Student: The target is a nuclear transport factor 2 family protein from an unclassified Novosphingobium: MDLDPRLQDMLDHHEIRQLLATYCHGCDRGDEVEMAGTYAAESWDDHGPRKMEGRRFSIETVEESLRTTKVVSHQLGQSLIKVDGDRAGAETYFIATLIYPGRNGTADRLNQLGGRYVDRLVREGGEWRIRERICVREWSNSQPIEADFLAGRGFEPTRRGQEDHSYAALGLNHAGNPWLHEVTA

The starting design is a 66-residue minibinder: GGILLRIADEYVKKNMSDLNEFKAYLAEVRKDYDDLSESDKTQFNAAVKMANEGLTIQDIFAVFLV

The two are predicted to dock like this:
């Protein structure tokens, strides 16, 4: 029994939006396995001066962010998605925010990029994956910032790694993470 | 890791906050330039250019991560 084509289209749109959120969760949590797993086996990512295979982009980006940043945060806006069988195109608005700790008494620094992910997506093994991504820059912001006045005031801090509360809430761990098998050596 | 991870490791290890110190380290890395992949060469050249333009060290790293 085949699904109504309109219902299949709705499911594909939902799954694609979940894929894009999974990319951000991996990046923001310092989870290179999760982030890399959102790319197809053969993929390309064009992120300005960093243009490379998408799984390699994920690994390098996460490893660097774990060294130099204290916060990485992506917020996705609306996606315009067009599905054609096992292929799709998407345009998704985003704001990426990075916070860098100051060094030797210098101020922390906030960096933002507002832009669009322009994606070609494919279904591999029943799962949507990013085949090609172009990160289009629309605006950017860079400024020193004051210390986080909420730090130490009883709020749960953001965490990188599986200690972040999101993993328990989403039922994600290494044994149950559907992306893990794609990147283990 | 790539060339930017090596640069980031030294930046953190030396607790660098002085752009001139950072530029001096990039000059040291330049000695290995011919051995870099094409992707690493592109990233390294962009980092050198931004440092010479006077961007903060954090802004330079941010360009590759945003």
């Amino acid at each position: 029994m085949d699904l109504d084509p309109r219902l299949q289209d709705m499911l594909d749109h939902h799954e694609i939006r979940q894929l894009l959120a999974t990319y951000c969760h991996g990046c923001d949590r310092g989870d290179e396995v999760e982030m890399a797993g959102t790319y197809a086996a053969e993929s390309w990512d064009d992120h300005g001066p960093r243009k490379m295979e998408g799984r390699r982009f994920s690994i390098e980006t996460v490893e660097e962010s774990l060294r130099t940043t204290k916060v990485v945060s992506h917020q996705l806006g609306q996606s315009l998605i067009k599905v054609d069988g096992d292929r799709a195109g998407a345009e998704t608005y985003f704001i990426a925010t990075l916070i860098y700790p100051g060094r030797n008494g210098t101020a922390d620094r906030l960096n933002q990029l507002g832009g669009r992910y322009v994606d070609r997506l494919v279904r591999e093994g029943g799962e949507w994956r990013i085949r090609e991504r172009i990160c289009v820059r629309e605006w950017s912001n860079s400024q020193p910032i004051e210390a986080d006045f909420l730090a130490g005031r009883g709020f749960e801090p953001t965490r990188r790694g599986q200690e972040d509360h999101s993993y328990a809430a989403l039922g994600l761990n290494h044994a149950g993470n559907p992306w893990l098998h794609e990147v283990t050596a | 890791g790539g060339i930017l991870l090596r640069i980031a490791d030294e930046y953190v290890k030396k607790n660098m906050s002085d752009l001139n110190e950072f530029k001096a380290y990039l000059a040291e890395v330049r000695k290995d330039y011919d051995d870099l992949s094409e992707s690493d060469k592109t990233q390294f050249n962009a980092a050198v250019k931004m440092a010479n333009e006077g961007l903060t060290i954090q802004d330079i790293f941010a360009v590759f991560l945003v």

Where do they meet?

Tutor: The binder's first helix and the following loop lie along target Glu64, Arg67, Arg103 and Asn104. Its third helix meets target Arg50, while its fourth helix and tail reach strands bearing His47, Leu98, Tyr100 and Asn111. All structures, and all verdicts on binding, are computed rather than measured.

Student: Taking that design as the parent, what does Met16→Leu + Gln58→Glu do?

Tutor: Predicted binding is greatly reduced. In the parent, loop residue Met16 only grazes target Arg103, and Gln58, in the fourth helix, rests against target Tyr100 and Arg109. The mutant cannot be placed reliably, so contacts cannot tell us which mutation is responsible.

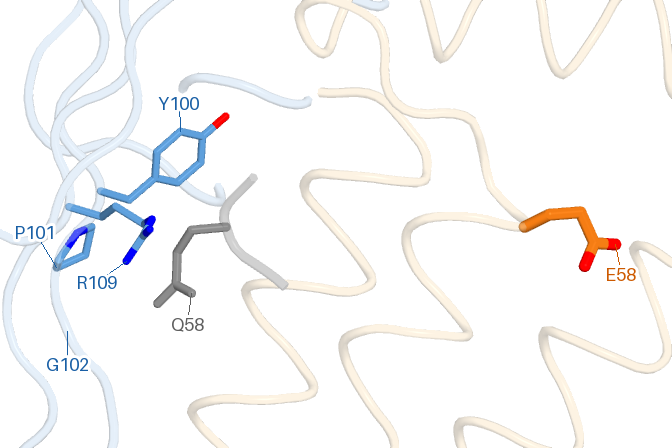
Gln58→Glu laid onto the parent's pose, with the old side chain gray, the new one orange, and target residues including Tyr100 and Arg109 blue. Only one of the repeated predictions is pictured each time, with dashes for its possible hydrogen bonds; only those that persist from model to model count as bonds in the text.

Student: And Asn15→Gly?

Tutor: That mutant is far less likely to bind, by the model. Asn15, in the loop after the first helix, leans on target Arg103 and hydrogen-bonds to Asn104. Glycine keeps only the backbone bond to Asn104. Losing the side chain probably loosens this loop's hold.

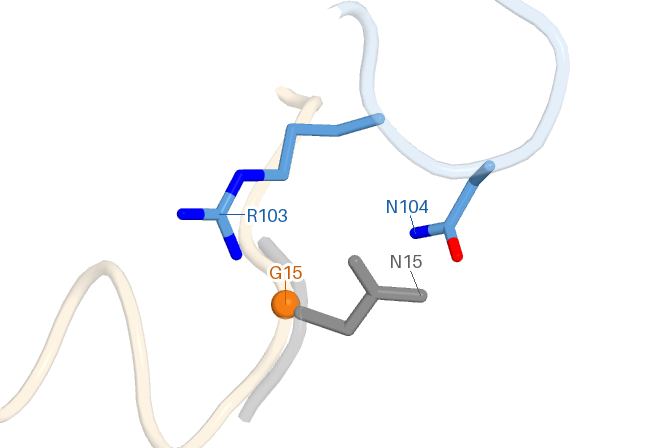
Asn15→Gly beside target Arg103 and Asn104.

Student: What about Leu4→Met + Asn15→Asp?

Tutor: Predicted binding improves, and this becomes the parent. Asp15 forms a salt bridge with target Arg103 and hydrogen-bonds to the Asn104 backbone. In the first helix, Met4 only brushes target Glu64, where leucine sits snugly. The new charge pair plausibly helps, despite salt bridges lost elsewhere, but the two mutations cannot be credited separately.

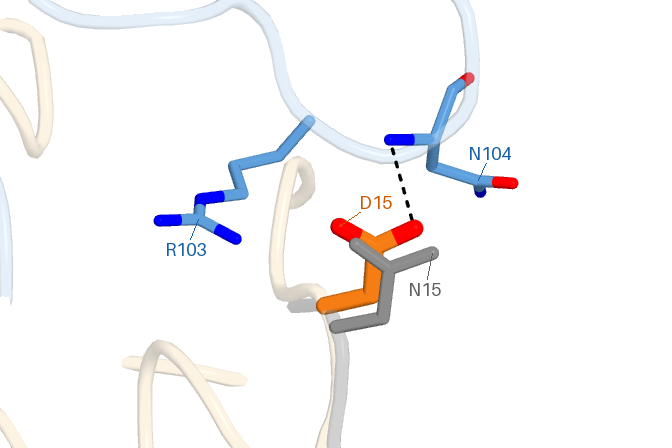
Asn15→Asp with target Arg103 and Asn104.

Student: How does Ala62→Ser fare?

Tutor: By the model, it is more likely to bind, so it is carried forward. Alanine, in the fourth helix, touches target Tyr100 and Asn111. Serine keeps the backbone hydrogen bond to Tyr100 and adds side-chain bonds to both. A small hydroxyl seems to satisfy these polar neighbours without crowding them.

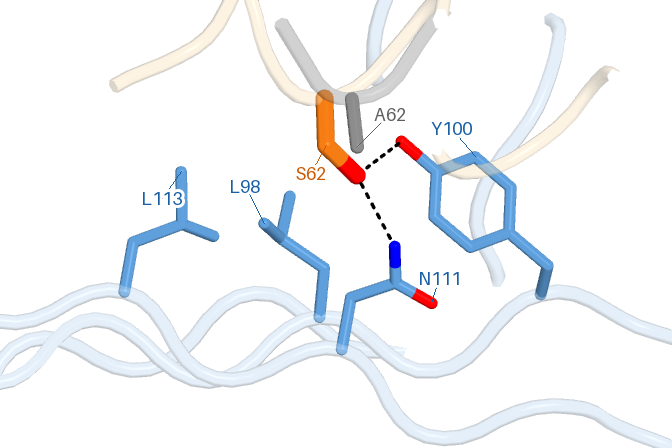
Ala62→Ser among target Leu98, Tyr100, Asn111 and Leu113.

Student: And Arg30→Tyr + Gln43→Met?

Tutor: The pair improves predicted binding and makes the new parent. In the third helix, Met43 gives up glutamine's hydrogen bond to target Arg50, stays against that residue and reaches Met52. Position 30, in the second helix, has no lasting target contact before or after. Elsewhere, the backbones of binder Val63 and Leu65 gain hydrogen bonds to target Arg137. This mutant alone cannot show which mutation matters.

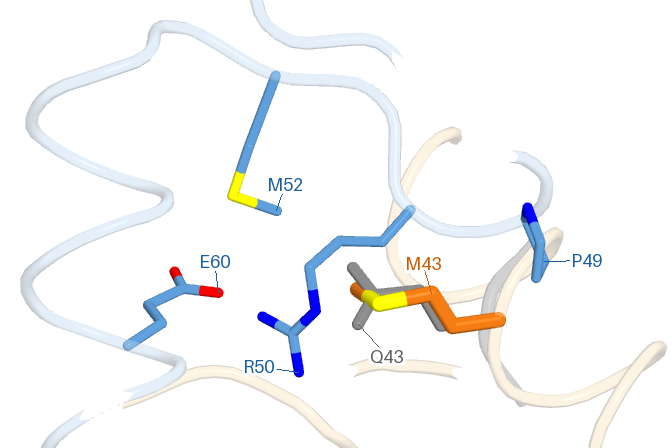
Gln43→Met near target Pro49, Arg50 and Met52.

Student: What happens with Gly2→Lys?

Tutor: Predicted binding is essentially unchanged, so the parent stays. Glycine, near the binder's N-terminus, hardly reaches target Glu60. Lysine lies against it and forms a salt bridge with Glu63. Perhaps the cost of ordering a flexible side chain cancels the attraction.

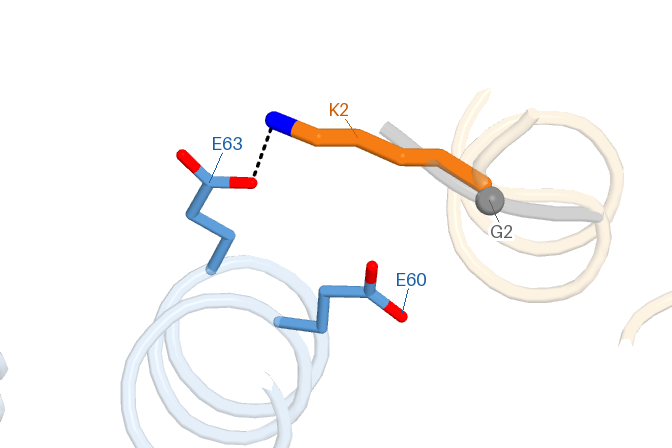
Gly2→Lys beside target Glu60 and Glu63.

Student: Phe61→Lys + Val66→Tyr?

Tutor: The model makes binding much less likely. Phe61, in the fourth helix, sits against target Thr68 and Tyr100. Lysine leaves Tyr100, pairing with Glu64 and hydrogen-bonding to Thr68. The binder's terminal Val66 nestles against target His74, Ala96 and Leu98, whereas tyrosine shifts toward Cys27 and Val72 and loses the backbone bond to His47. Lost aromatic packing, a displaced tail or both could be responsible.

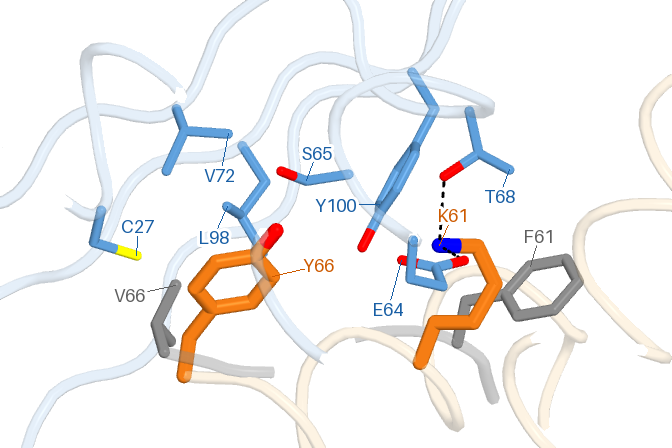
Phe61→Lys + Val66→Tyr among target Cys27, Glu64, Thr68, Val72, Leu98 and Tyr100.

Student: What does the reversal Met43→Gln do?

Tutor: It leaves predicted binding about level, and the parent keeps methionine. Glutamine regains its hydrogen bond to target Arg50 and loses Met52, apparently an even trade. Since this mutant retains Tyr30, the earlier gain seems to come from Arg30→Tyr, though no direct contact explains it.

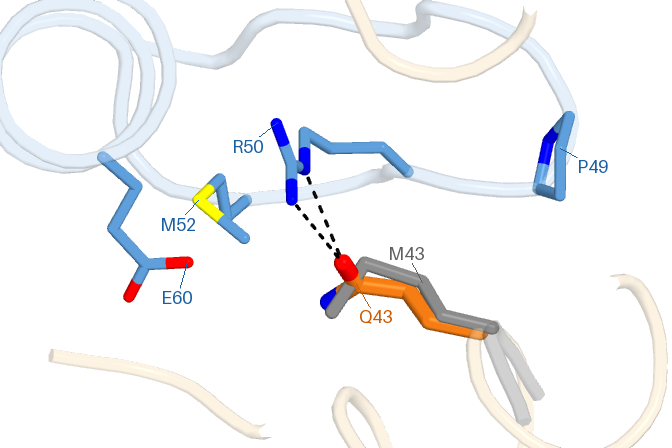
Met43→Gln near target Pro49, Arg50 and Met52.

Student: And Met43→Gln + Gln58→Glu?

Tutor: This is about as likely to bind as the parent, by the model, and is not adopted. Gln43 behaves as before. Glu58 stays against target Tyr100 and Arg109, with a backbone bond to Tyr100 but no salt bridge. Its tolerance here casts suspicion on Met16→Leu in the first mutant, although the parents differ.

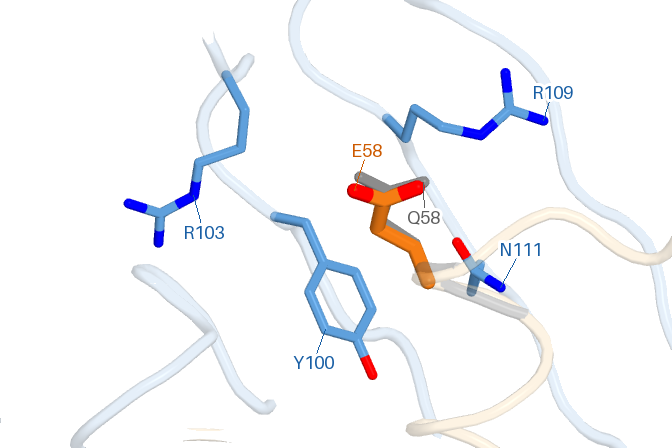
Gln58→Glu with target Tyr100, Arg103, Arg109 and Asn111.

Student: How about Phe61→Glu + Val66→His?

Tutor: Predicted binding falls sharply. Glu61 still touches target Thr68 and Tyr100, but brings a negative charge close to Glu64. His66 abandons valine's contacts, including backbone bonds to target His47 and Tyr117, for Leu113 and Arg137. Charge repulsion and an unseated tail may both contribute.

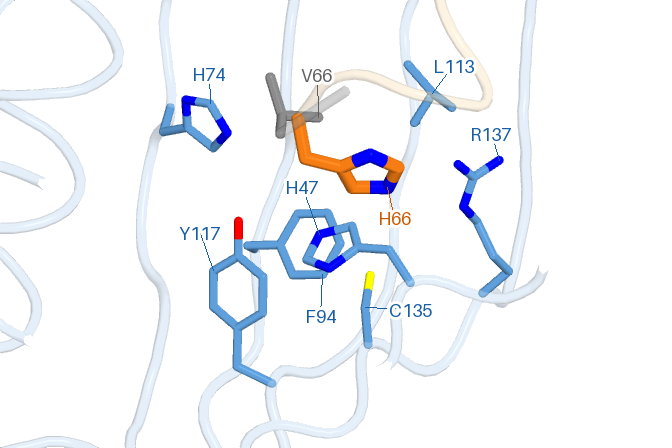
Val66→His among target His47, His74, Leu113, Tyr117 and Arg137.

Student: What does Tyr11→Trp give?

Tutor: A mutant less likely to bind, by the model. Tyr11, in the first helix, lies against target Thr68 and Arg103. Tryptophan keeps both and reaches Tyr100, but binder Phe61 loses contact with target Thr68. The larger ring may disturb its neighbour's fit.

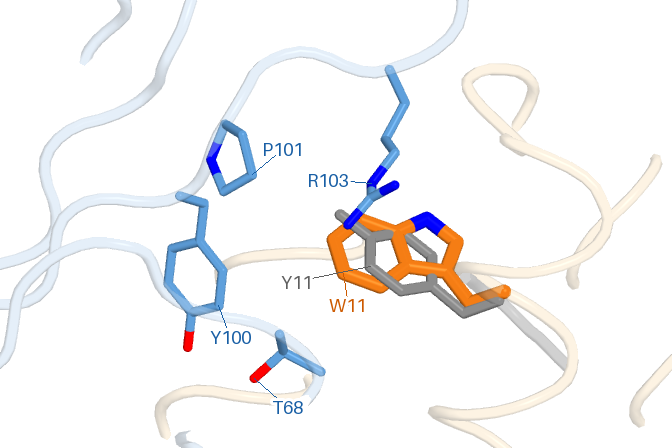
Tyr11→Trp beside target Thr68, Tyr100 and Arg103.

Student: And Asp15→Pro + Phe61→Gly?

Tutor: There is a large reduction in predicted binding. Pro15 still touches target Arg103, but loses the salt bridge and the hydrogen bond to Asn104. Gly61 leaves target Thr68 and scarcely meets Tyr100, and glycine also tends to destabilize helices. Either mutation could account for the drop.

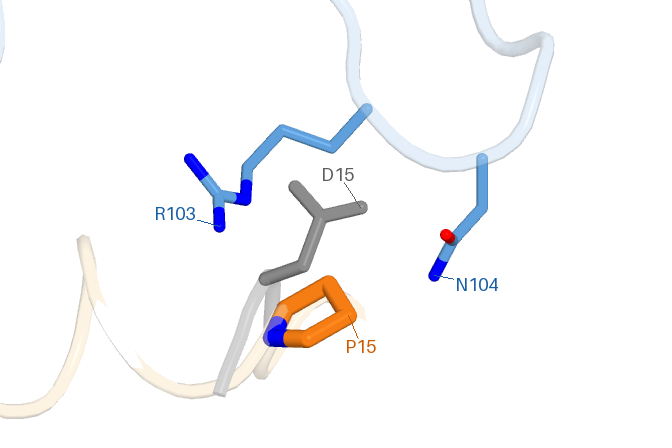
Asp15→Pro with target Arg103 and Asn104.

Student: What about Leu65→Arg?

Tutor: Predicted binding holds roughly steady, and the parent is retained. Leucine, in the tail, contacts target Thr61, Ser65 and Leu98. Arginine instead lies along Glu64 and hydrogen-bonds to Thr68 and Thr69, keeping the backbone bond to Arg137. Polar contacts seem to compensate for the lost packing.

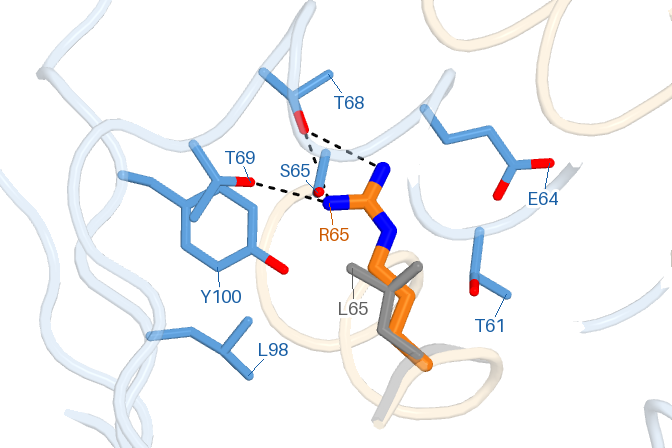
Leu65→Arg among target Thr61, Glu64, Ser65, Thr68, Thr69 and Leu98.

Student: Phe61→Tyr + Val66→Trp?

Tutor: By the model, that is far less likely to bind. Tyr61 keeps target Tyr100 but loses Thr68. Trp66 retains the backbone bond to target His47, yet its ring lies against Phe94, Leu113, Cys135 and Arg137, away from valine's place. Binder Val63 and Leu65 lose their backbone bonds to Arg137. Added bulk at either position may push the tail out of line.

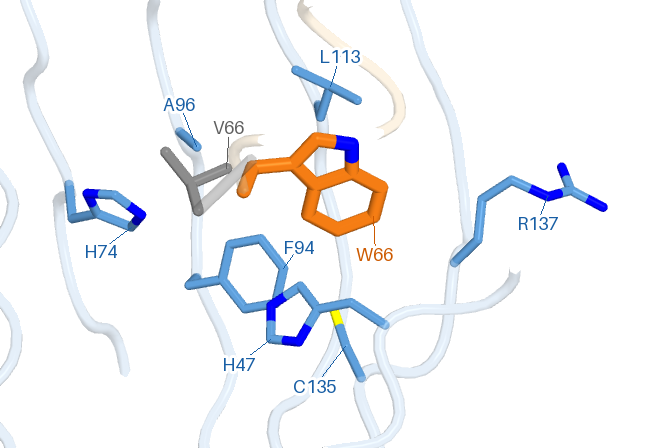
Val66→Trp among target His47, Phe94, Leu113, Cys135 and Arg137.

Student: How does Met4→Asn + Ser17→Gln compare?

Tutor: Predicted binding is much reduced. Asn4 replaces methionine's faint contacts with hydrogen bonds to target Glu64 and the Glu60 backbone. In the loop, Gln17 keeps serine's contact with target Arg103 and adds Thr106. These contacts do not explain the loss, although asparagine's poor fit to helices might contribute.

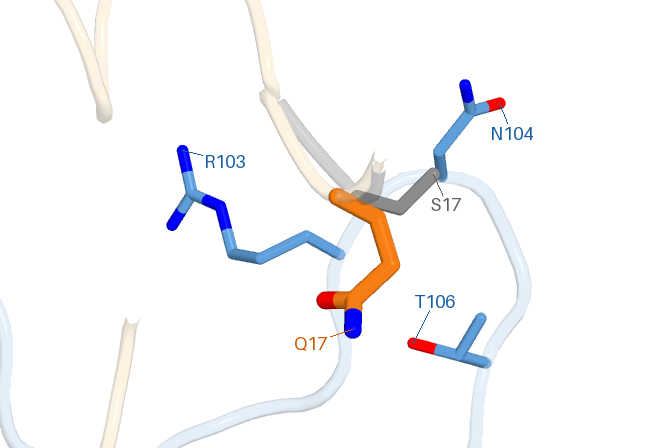
Ser17→Gln near target Arg103, Asn104 and Thr106.

Student: And Met16→Asp + Ser62→Ile?

Tutor: Binding becomes far less likely in the model. Asp16 loses methionine's slight touch on target Arg103. Ile62 rests against target Tyr100 and Arg109 but lacks serine's hydrogen bonds to Tyr100 and Asn111. A branched, nonpolar side chain probably suits that spot poorly, though the loop mutation may matter too.

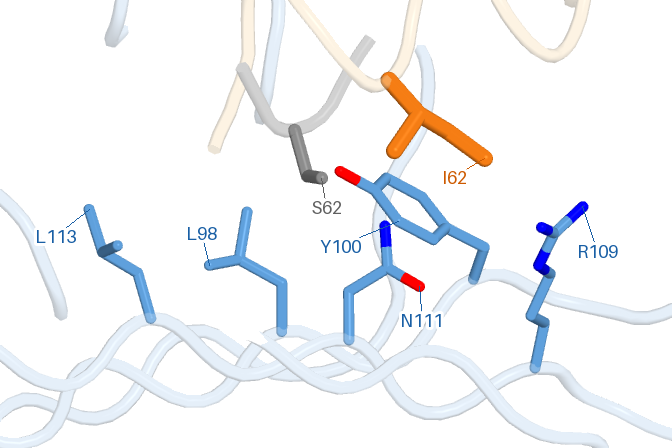
Ser62→Ile among target Tyr100, Arg109 and Asn111.

Student: Which design comes out best overall?

Tutor: The parent carrying Leu4→Met + Asn15→Asp + Arg30→Tyr + Gln43→Met + Ala62→Ser. Its predicted binding is greatly improved over the start, and its interface is modelled with confidence.

Its sequence is: GGIMLRIADEYVKKDMSDLNEFKAYLAEVYKDYDDLSESDKTMFNAAVKMANEGLTIQDIFSVFLV

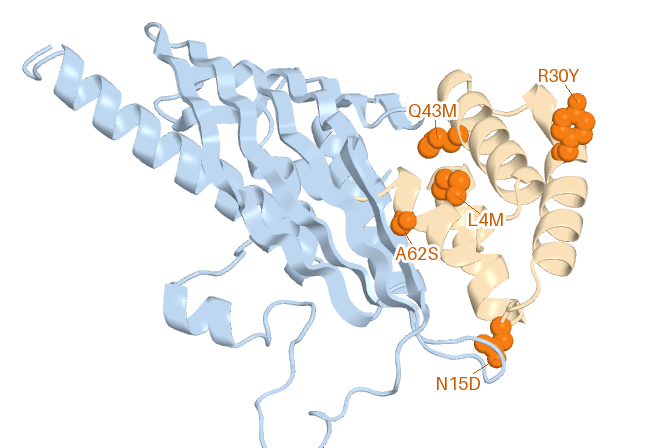
The final complex, with the target pale blue, the binder pale orange and side chains that differ from the start as orange spheres.

Student: So what does this target want from a binder?

Tutor: The predictions favor a fourth helix and tail fitted closely to the target's strands. That means a small hydrogen-bonding serine at binder position 62 for target Tyr100 and Asn111, phenylalanine at 61 against Thr68 and Tyr100, and compact valine at 66 against His74, Ala96 and Leu98. The tail's backbone should reach target His47, Tyr117 and Arg137. Positions 61 and 66 change only alongside other mutations, so their individual importance is inferred.

Around target Arg103 and Asn104, the predictions favor a polar side chain at binder position 15, with aspartate in the best design, and tyrosine over tryptophan at 11. Binder Tyr30 appears to help indirectly, while positions 2, 43, 58 and 65 tolerate the alternatives tried.

They argue against glycine at 15 and, less certainly, against replacing binder Met16 or Phe61, enlarging 62 or 66, or combining Asn4 with Gln17. An added salt bridge or hydrogen bond does not by itself ensure better predicted binding.